An arginine, long, flexible and positively charged, sits just before the final proline of the Activator of Hsp90 ATPase homologue 1/2-like C-terminal domain-containing protein from Bacillales. It belongs to a largely helical site that mixes charged side chains with leucines and a methionine. This protein is our target, and the binder is a nanobody of 123 residues.

Target sequence: MNRSRQFDKLLEGGTQKSKPVGLTAAAGYQIGVRRTVPLSPEEAWRLLVSPEGKKLWIGKACGLELEPGQCFASDEGITGELRIVKPMEQLRMKWQRAEWKQPSTLQIRILPTAQGKATISFHQEKLEDQTAREAMKNHWEEALTMLKELAGRP

Starting binder: EVQLVESGGGLVQPGGSLTLSCAASGFTIGDYYNAWYRQAPGKKRELVAGIGFSGKPRYMDSVKGRFTISRDNAKNSVYLQMNSLRAEDTAVYYCATHLLIESGGRWKLELLWGQGTLVTVSS

In silico complex, binder last:
């Protein structure tokens, strides 16, 4: 199935139908953003799971252990549950803002580059509507900007 | 009340050595990216060396091989060992730590700075 279904072609003289960008039947609304940082995969992992890094993908959350099955709640009202914890590779979790009816699925991946650096990728699915999708896209773009700045200067 | 305090600056001859210290209070220095910056008169403040979450050091090219950054978590301190000093190393040296502060519902990156310590290399 190709992504052009989201922009179904206009039919002459008939009612046109289109799907919003980023929607699939199985995954709901989804987004993906990524950024290469000047860190190795090991360093990127350590940043991501550091106290500063956790602020960016959870918020202020006391005592979070990085174990599959661990639930979390932040002062900002983010709740969720870690599902996959693969050091230097992947975090996957249920992730929900207080006003949402259902949790989303958030995946954070660390992708090695040929130059020995890392690309940090946020992918989030099961977002309830286009407004949530756009808000989360902006949210994770800002998080990536902050992660790159925390990675340090040259 | 978080604070960084530098010490160890002074006057030294070219080729000499000096150790700068940066003591942290109000937070655990090992949980953060720490760096030494320097600013010569009339110039921009520039990064000299950093030590990150993995403990891996980084250096600007002009000091590589001469300067060593290290961290002692038991003393909550970061150090800069400066060897083979040159006149061009003359500057005020600052310790810095990158922190995220919540402001207006957004995270904002802030630098916590010490007051600086003067290093003068003269012949």
């Amino acid at each position: 199935m190709n992504r052009s279904r989201q922009f179904d072609k206009l039919l002459e003289g008939g009612t046109q139908k289109s799907k919003p960008v980023g929607l699939t039947a199985a995954a709901g609304y989804q987004i993906g953003v990524r950024r290469t940082v000047p860190l190795s995969p090991e360093e990127a992992w350590r940043l991501l799971v550091s106290p500063e890094g956790k602020k960016l993908w959870i918020g202020k959350a006391c005592g979070l252990e990085l174990e599959p099955g661990q639930c979390f709640a932040s002062d900002e009202g983010i709740t969720g549950e870690l599902r996959i914890v693969k050091p230097m590779e992947q975090l996957r979790m249920k992730w929900q803002r207080a006003e949402w009816k259902q949790p989303s699925t958030l995946q954070i991946r660390i992708l090695p580059t040929a130059q020995g650096k890392a690309t940090i990728s946020f992918h989030q699915e099961k977002l309830e509507d286009q407004t949530a999708r756009e808000a989360m896209k902006n949210h994770w773009e800002e998080a990536l900007t902050m992660l790159k700045e925390l990675a340090g200067r040259p | 009340e978080v604070q960084l305090v530098e010490s160890g600056g002074g006057l030294v001859q070219p080729g000499g050595s000096l150790t700068l210290s940066c003591a942290a209070s109000g937070f655990t220095i090992g949980d953060y990216y720490n760096a030494w910056y320097r600013q010569a008169p009339g110039k921009k403040r520039e990064l000299v060396a950093g030590i990150g979450f993995s403990g891996k050091p980084r250096y600007m090219d002009s000091v590589k091989g001469r300067f060593t950054i290290s961290r002692d978590n038991a003393k909550n301190s970061v150090y800069l060992q400066m060897n083979s000093l040159r006149a061009e190393d003359t500057a005020v040296y600052y310790c810095a730590t990158h922190l995220l502060i919540e402001s207006g519902g957004r995270w904002k990156l802030e630098l916590l700075w010490g007051q600086g310590t003067l290093v003068t290399v003269s012949s």

Every structure and binding outcome here is a computational estimate, and none has been measured. Residues are numbered sequentially along each chain, not by an antibody scheme. Each mutant is made from, and compared with, the current lead, meaning the best design so far.

After R58G in CDR2, does the binder hold the target more or less avidly?

Result: Apparently neither; predicted binding looks unchanged. Binder R58 hydrogen bonds to the backbone of target A151, and glycine gives that up. Binder L47 also leaves target P154, but binder F53 picks up A151 and binder Y32 gains a hydrogen bond to target E52, which may compensate. The starting design remains the current lead.

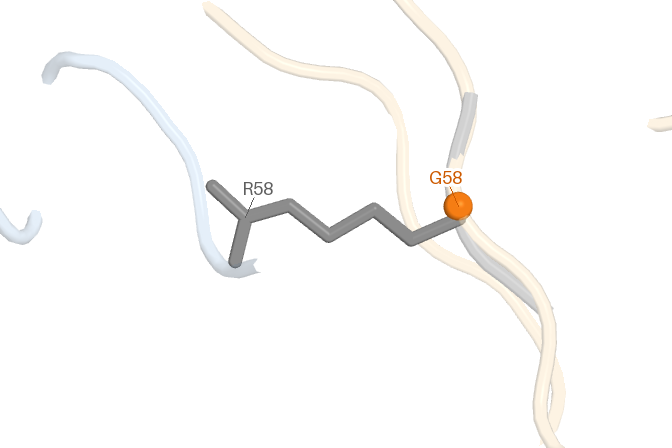
R58G, with the old side chain in gray laid onto the new pose and the new residue in orange; target residues, blue in close-ups, are too distant to be drawn. In every panel, a dashed line is a polar contact in that particular model; the discussion ignores those that don't recur across predictions.

Is S54M/L109Q bad news for binding?

Result: Yes, predicted binding suffers. In the current lead, S54 in CDR2 grazes target E43 and R46, while L109 in CDR3 grazes target E149 and L150. The mutant cannot be placed reliably on the target. Either the longer methionine or the polar glutamine could be responsible, and neither is kept.

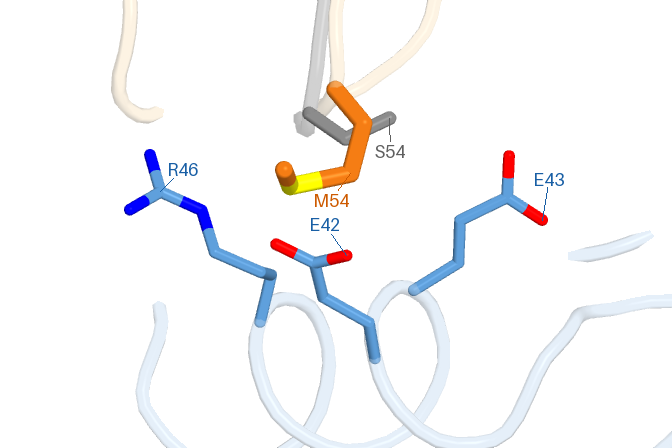
S54M, shown with target E42, E43 and R46.

Is binding lower or higher after F53R/R106N?

Result: Lower, by prediction. Binder F53 rests against target L47 and S50 and has a backbone hydrogen bond with R46, while binder R106 forms a salt bridge with target E142. No dependable pose emerges for the mutant. Putting a charge beside a leucine and removing an ion pair are both plausible costs, but we cannot separate them. Both changes are dropped.

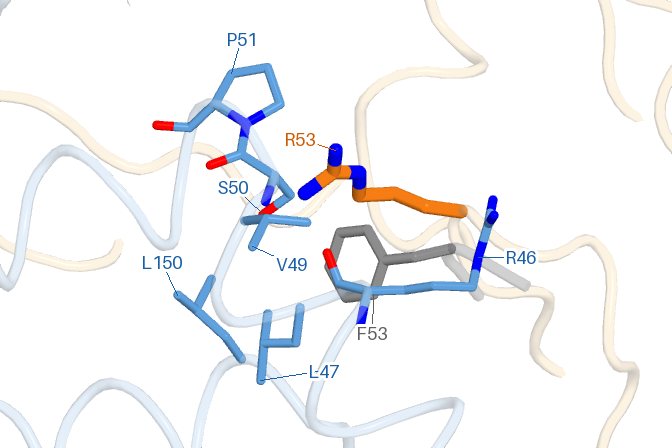
F53R laid onto the earlier pose, with target R46, L47, S50 and L150 among the residues drawn.

With P57T in CDR2, does the binder grip more or less avidly?

Result: More avidly, the prediction suggests. Neither proline nor threonine makes lasting contact with the target. Elsewhere, binder Y32 gains a hydrogen bond to target E52, binder F53 loses its bond to target R46, and binder L47 leaves target P154. These contacts do not explain the gain, though removing proline may let the backbone settle differently. P57T is carried forward.

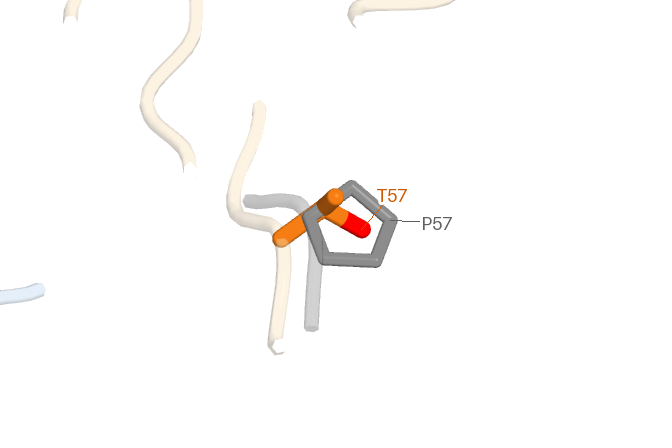
P57T, with the old binder laid onto the new pose and no target residue near enough to draw.

Does E102R in CDR3 spell trouble for binding?

Result: No, good news: predicted binding rises. Binder E102 has no stable partner in the current lead, though in the starting design it lies near target E76, another negative charge. R102 only brushes E76, so the benefit probably comes from a better match of charges at a distance. E102R joins the current lead.

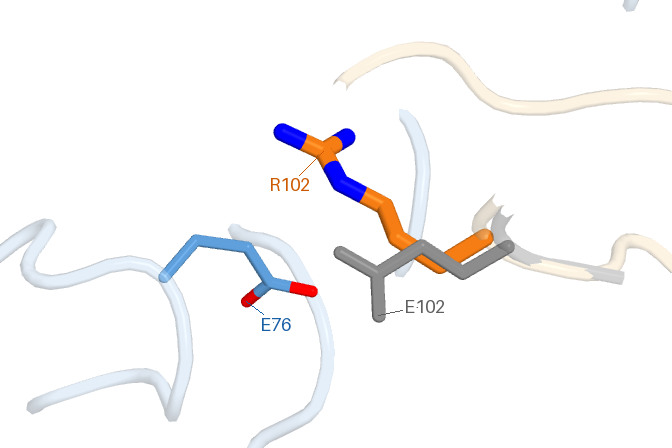
E102R, shown with target E76.

Does Y32E in CDR1 leave binding lower or higher?

Result: Much lower, as computed. Binder Y32 both lies against target E52 and hydrogen bonds to it. With glutamate there, the complex has no trustworthy pose. The likely reason is that the change removes a broad ring and sets one negative charge against another. Y32 stays.

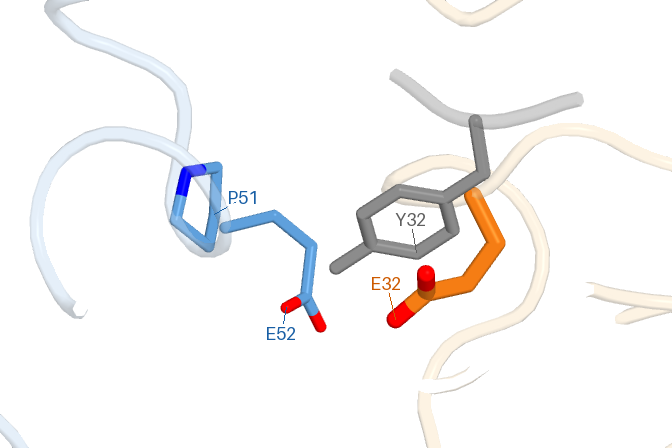
Y32E, shown with target P51 and E52.

After S54L, does the nanobody bind more or less avidly?

Result: Neither, it seems; modelled binding is about the same. Binder S54 only skims target L39 and E43, whereas leucine settles against E43 and R46. Binder R102 and W107 gain contacts with target E142, but binder R106 loses its salt bridge there, binder D31 leaves target S50, and binder Y32 loses its hydrogen bond to target E52. Gains and losses may cancel, and the change is not kept.

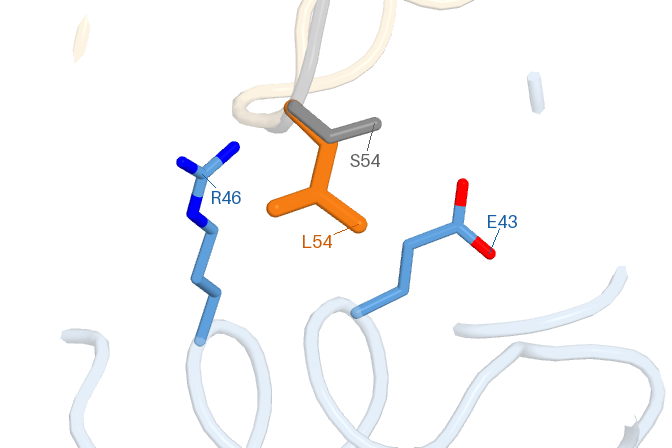
S54L with target E43 and R46, the old binder laid onto the new pose.

Is R58G bad news for binding when the binder carries P57T/E102R?

Result: Yes, predicted binding suffers badly. Binder R58 now leans on target P154, and the glycine mutant finds no convincing pose. The same change is neutral in the starting design, so its cost appears to depend on the rest of the binder, which here perhaps cannot shift to compensate. R58 is retained.

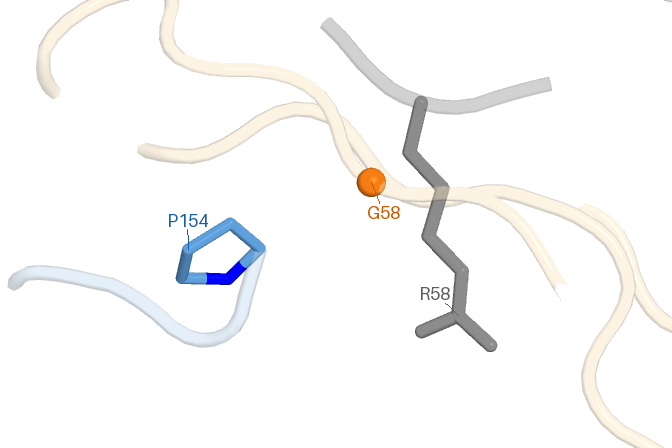
R58G, shown with target P154.

Is binding to the target lower or higher after F53I/R106K?

Result: Far lower, by prediction. Binder F53 nestles among target L39, E43, R46 and L47, and binder R106 pairs with target E142. Although the changes preserve hydrophobicity and charge respectively, the mutant's placement is uncertain. Branched isoleucine may fill a flat ring's space poorly, or lysine may lack arginine's reach. We cannot tell which matters, and the current lead stands.

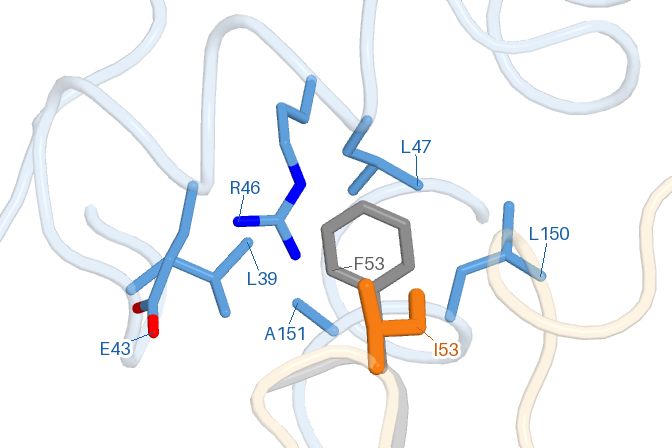
F53I laid onto the earlier pose, with target residues including L39, E43, R46 and L47.

With S54T, is the target bound more or less avidly?

Result: More avidly, according to the prediction. Threonine keeps serine's hydroxyl and adds a methyl group, turning a glancing contact with target E43 into real packing. CDR1 shifts too: binder D31 trades target S50 for a salt bridge with R46, and binder Y32 trades its hydrogen bond to target E52 for contacts with L47 and S50. Since leucine also reaches E43 without benefit, threonine's compact shape or its hydroxyl may be the difference. S54T is carried forward.

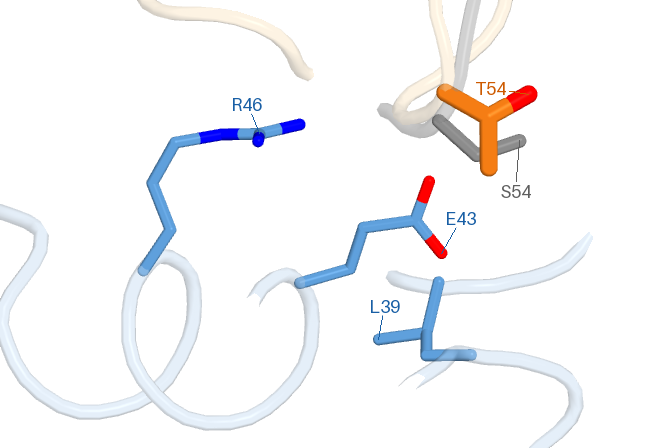
S54T, shown with target L39, E43 and R46.

Is Y33D/H98Y, spanning CDR1 and CDR3, bad news for binding?

Result: No, good news: computed binding rises. Beforehand, binder Y33 lies against target R153 and P154, and binder H98 hardly reaches target E149. Afterward, D33 and Y98 both meet R153, the arginine near the chain's end. An acid and an aromatic ring are both natural neighbours for its flat, positive tip, though no salt bridge to it is seen.

Binder L100 also gains target L150 and binder R102 pairs with target E142, while binder D31 moves from target R46 to P51 and binder Y32 lets go of target L47 and S50. The two changes enter the current lead together.

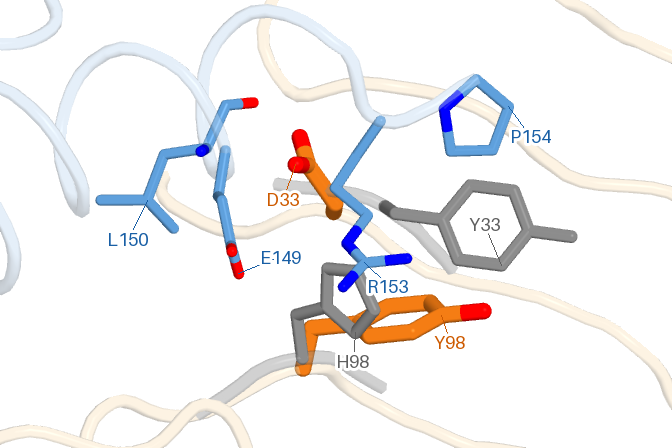
Y33D/H98Y, shown with target E149, L150, R153 and P154.

Is binding lower or higher after D33Y, with Y98 left in place?

Result: Much lower, as modelled. Tyrosine touches both target R153 and P154, where aspartate touches only R153. Yet binder F53 loses target L39, binder L100 loses target L150, and the salt bridge to target E142 passes from binder R102 to R106. This mutant isolates position 33: alongside Y98, a small acid is favored, perhaps because it complements the arginine without crowding it. D33 stays.

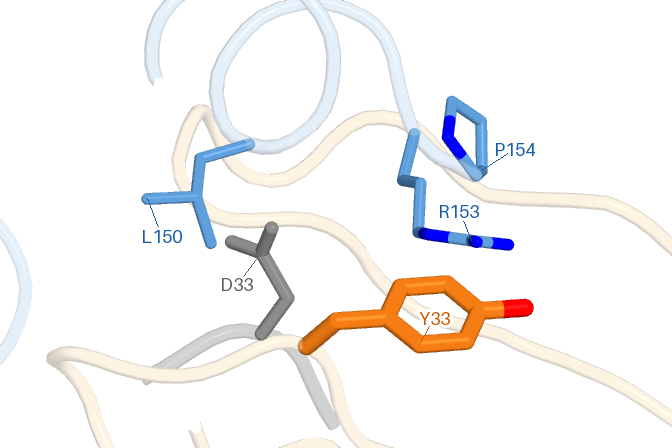
D33Y, shown with target L150, R153 and P154.

After L100F in CDR3, does the binder hold on more or less avidly?

Result: Far less avidly, the prediction suggests. Binder L100 sits among target E52, L56, M146 and L150, with backbone hydrogen bonds to E52 and K55. Phenylalanine keeps all these partners, so the local contacts do not explain the drop. At target E142, binder W107 loses its backbone hydrogen bond and R106 replaces R102, hinting that the larger ring nudges the loop out of place. The change is discarded.

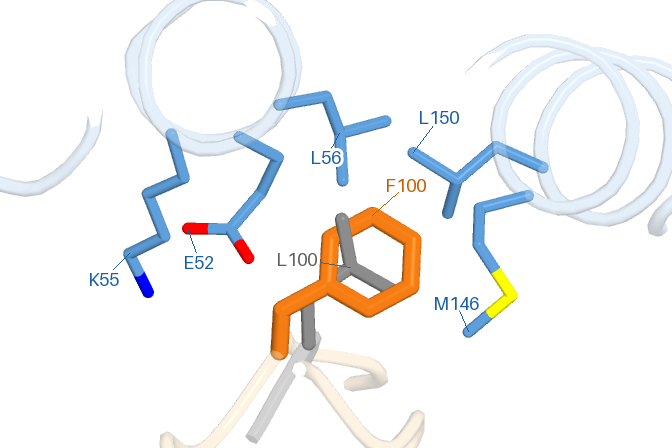
L100F, shown with target E52, K55, L56, M146 and L150.

Does L100Y spell trouble for binding?

Result: Yes, predicted binding falls sharply. Leucine fits against the greasy side chains of target L56, M146 and L150, while the tyrosine mutant has no reliable pose. Tyrosine brings the bulk of phenylalanine plus a hydroxyl that is probably costly to bury. The current lead is unchanged.

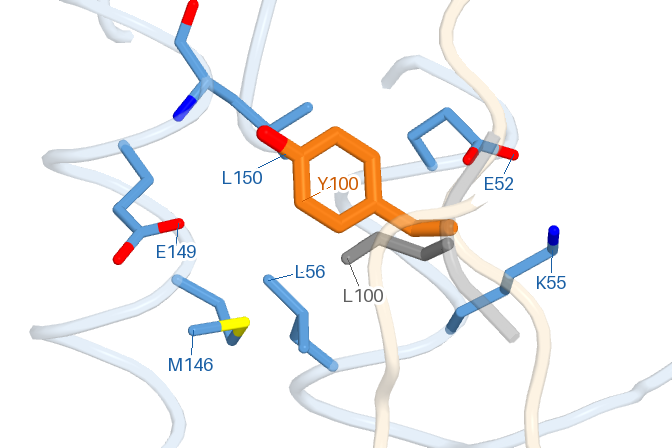
L100Y laid onto the earlier pose, with target residues including E52, L56, M146 and L150.

Does L100E make binding lower or higher?

Result: Far lower, by prediction, and the binder cannot be positioned with any certainty. Glutamate would bring a negative charge into leucine's hydrophobic surroundings, right beside target E52. Together with the aromatic mutants, this suggests that the position needs both modest size and nonpolar character. L100 is retained.

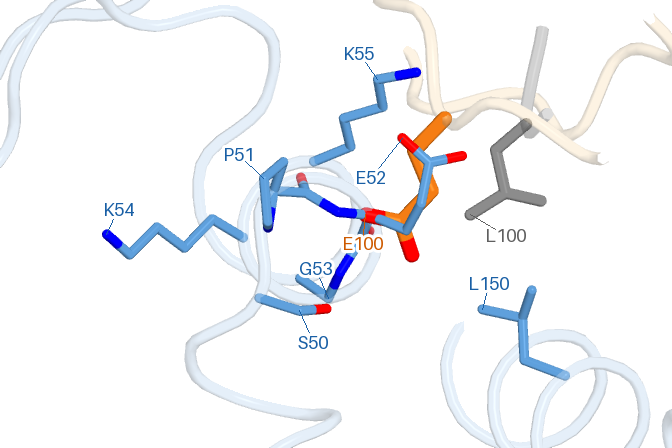
L100E laid onto the earlier pose, with target residues including P51, E52, K55 and L150.

After L109Y, does the nanobody bind more or less avidly?

Result: Much less avidly, as computed. Binder L109 rests on target R153. Tyrosine keeps that contact, adds target M146, E149 and L150, and hydrogen bonds to the backbone of M146 and L150. However, binder L100 loses those same two residues, and binder F53 loses target L39. The tyrosine seems to win its contacts by displacing more useful ones, so L109 stays.

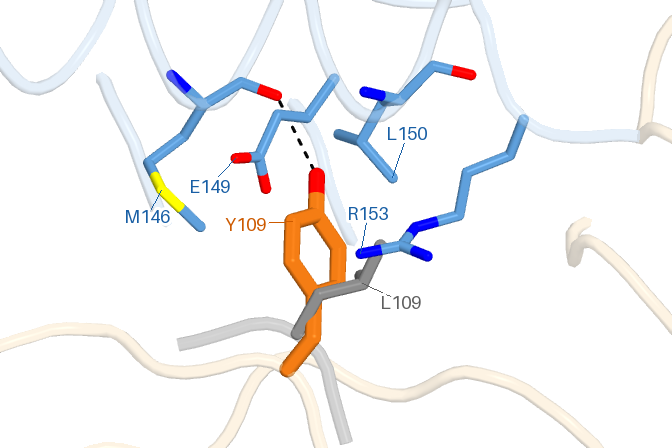
L109Y, shown with target M146, E149, L150 and R153.

The best design overall carries Y33D/S54T/P57T/H98Y/E102R. It is predicted to bind far better than the starting binder, and its interface is modelled with confidence.

Final binder: EVQLVESGGGLVQPGGSLTLSCAASGFTIGDYDNAWYRQAPGKKRELVAGIGFTGKTRYMDSVKGRFTISRDNAKNSVYLQMNSLRAEDTAVYYCATYLLIRSGGRWKLELLWGQGTLVTVSS

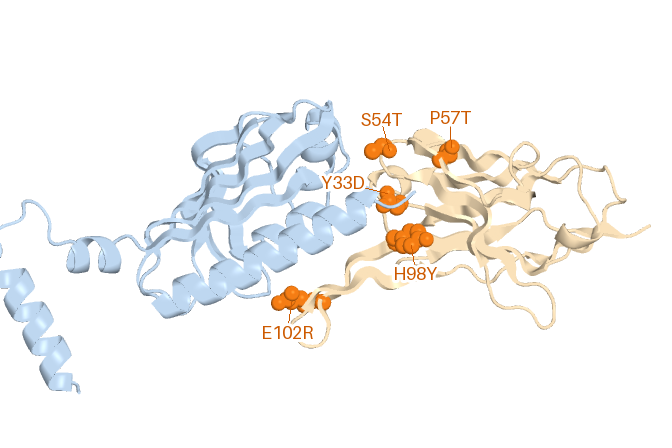
The whole final complex, with the target in pale blue, the binder in pale orange and the side chains that differ from the start as orange spheres.

For this target, the predictions favor a binder built around closely fitted hydrophobic contacts. Leucine at binder position 100 meets target L56, M146 and L150, with binder W107 alongside on target K55, L56 and M146. Binder F53 covers target L39, R46 and L47. The case for L100 is the most direct, since F53 is only changed together with R106, and W107 is never varied.

Around these, the predictions favor aspartate at binder position 33 facing target R153, accompanied by L109 and Y98, although the separate contribution of Y98 is untested. They also prefer binder Y32 against target E52, a compact threonine at binder position 54 against target E43, threonine over proline at 57, and binder arginines at 58 and 102 for target P154 and E142 respectively.

They disfavor acids at binder positions 32 and 100, near target E52, and aromatic rings at 100, at 109 or, alongside Y98, at 33. Glycine at 58 is risky once the arginine there rests on target P154. Above all, they favor side chains that leave their neighbours' packing intact, since a larger residue can touch more of this target and still weaken predicted binding.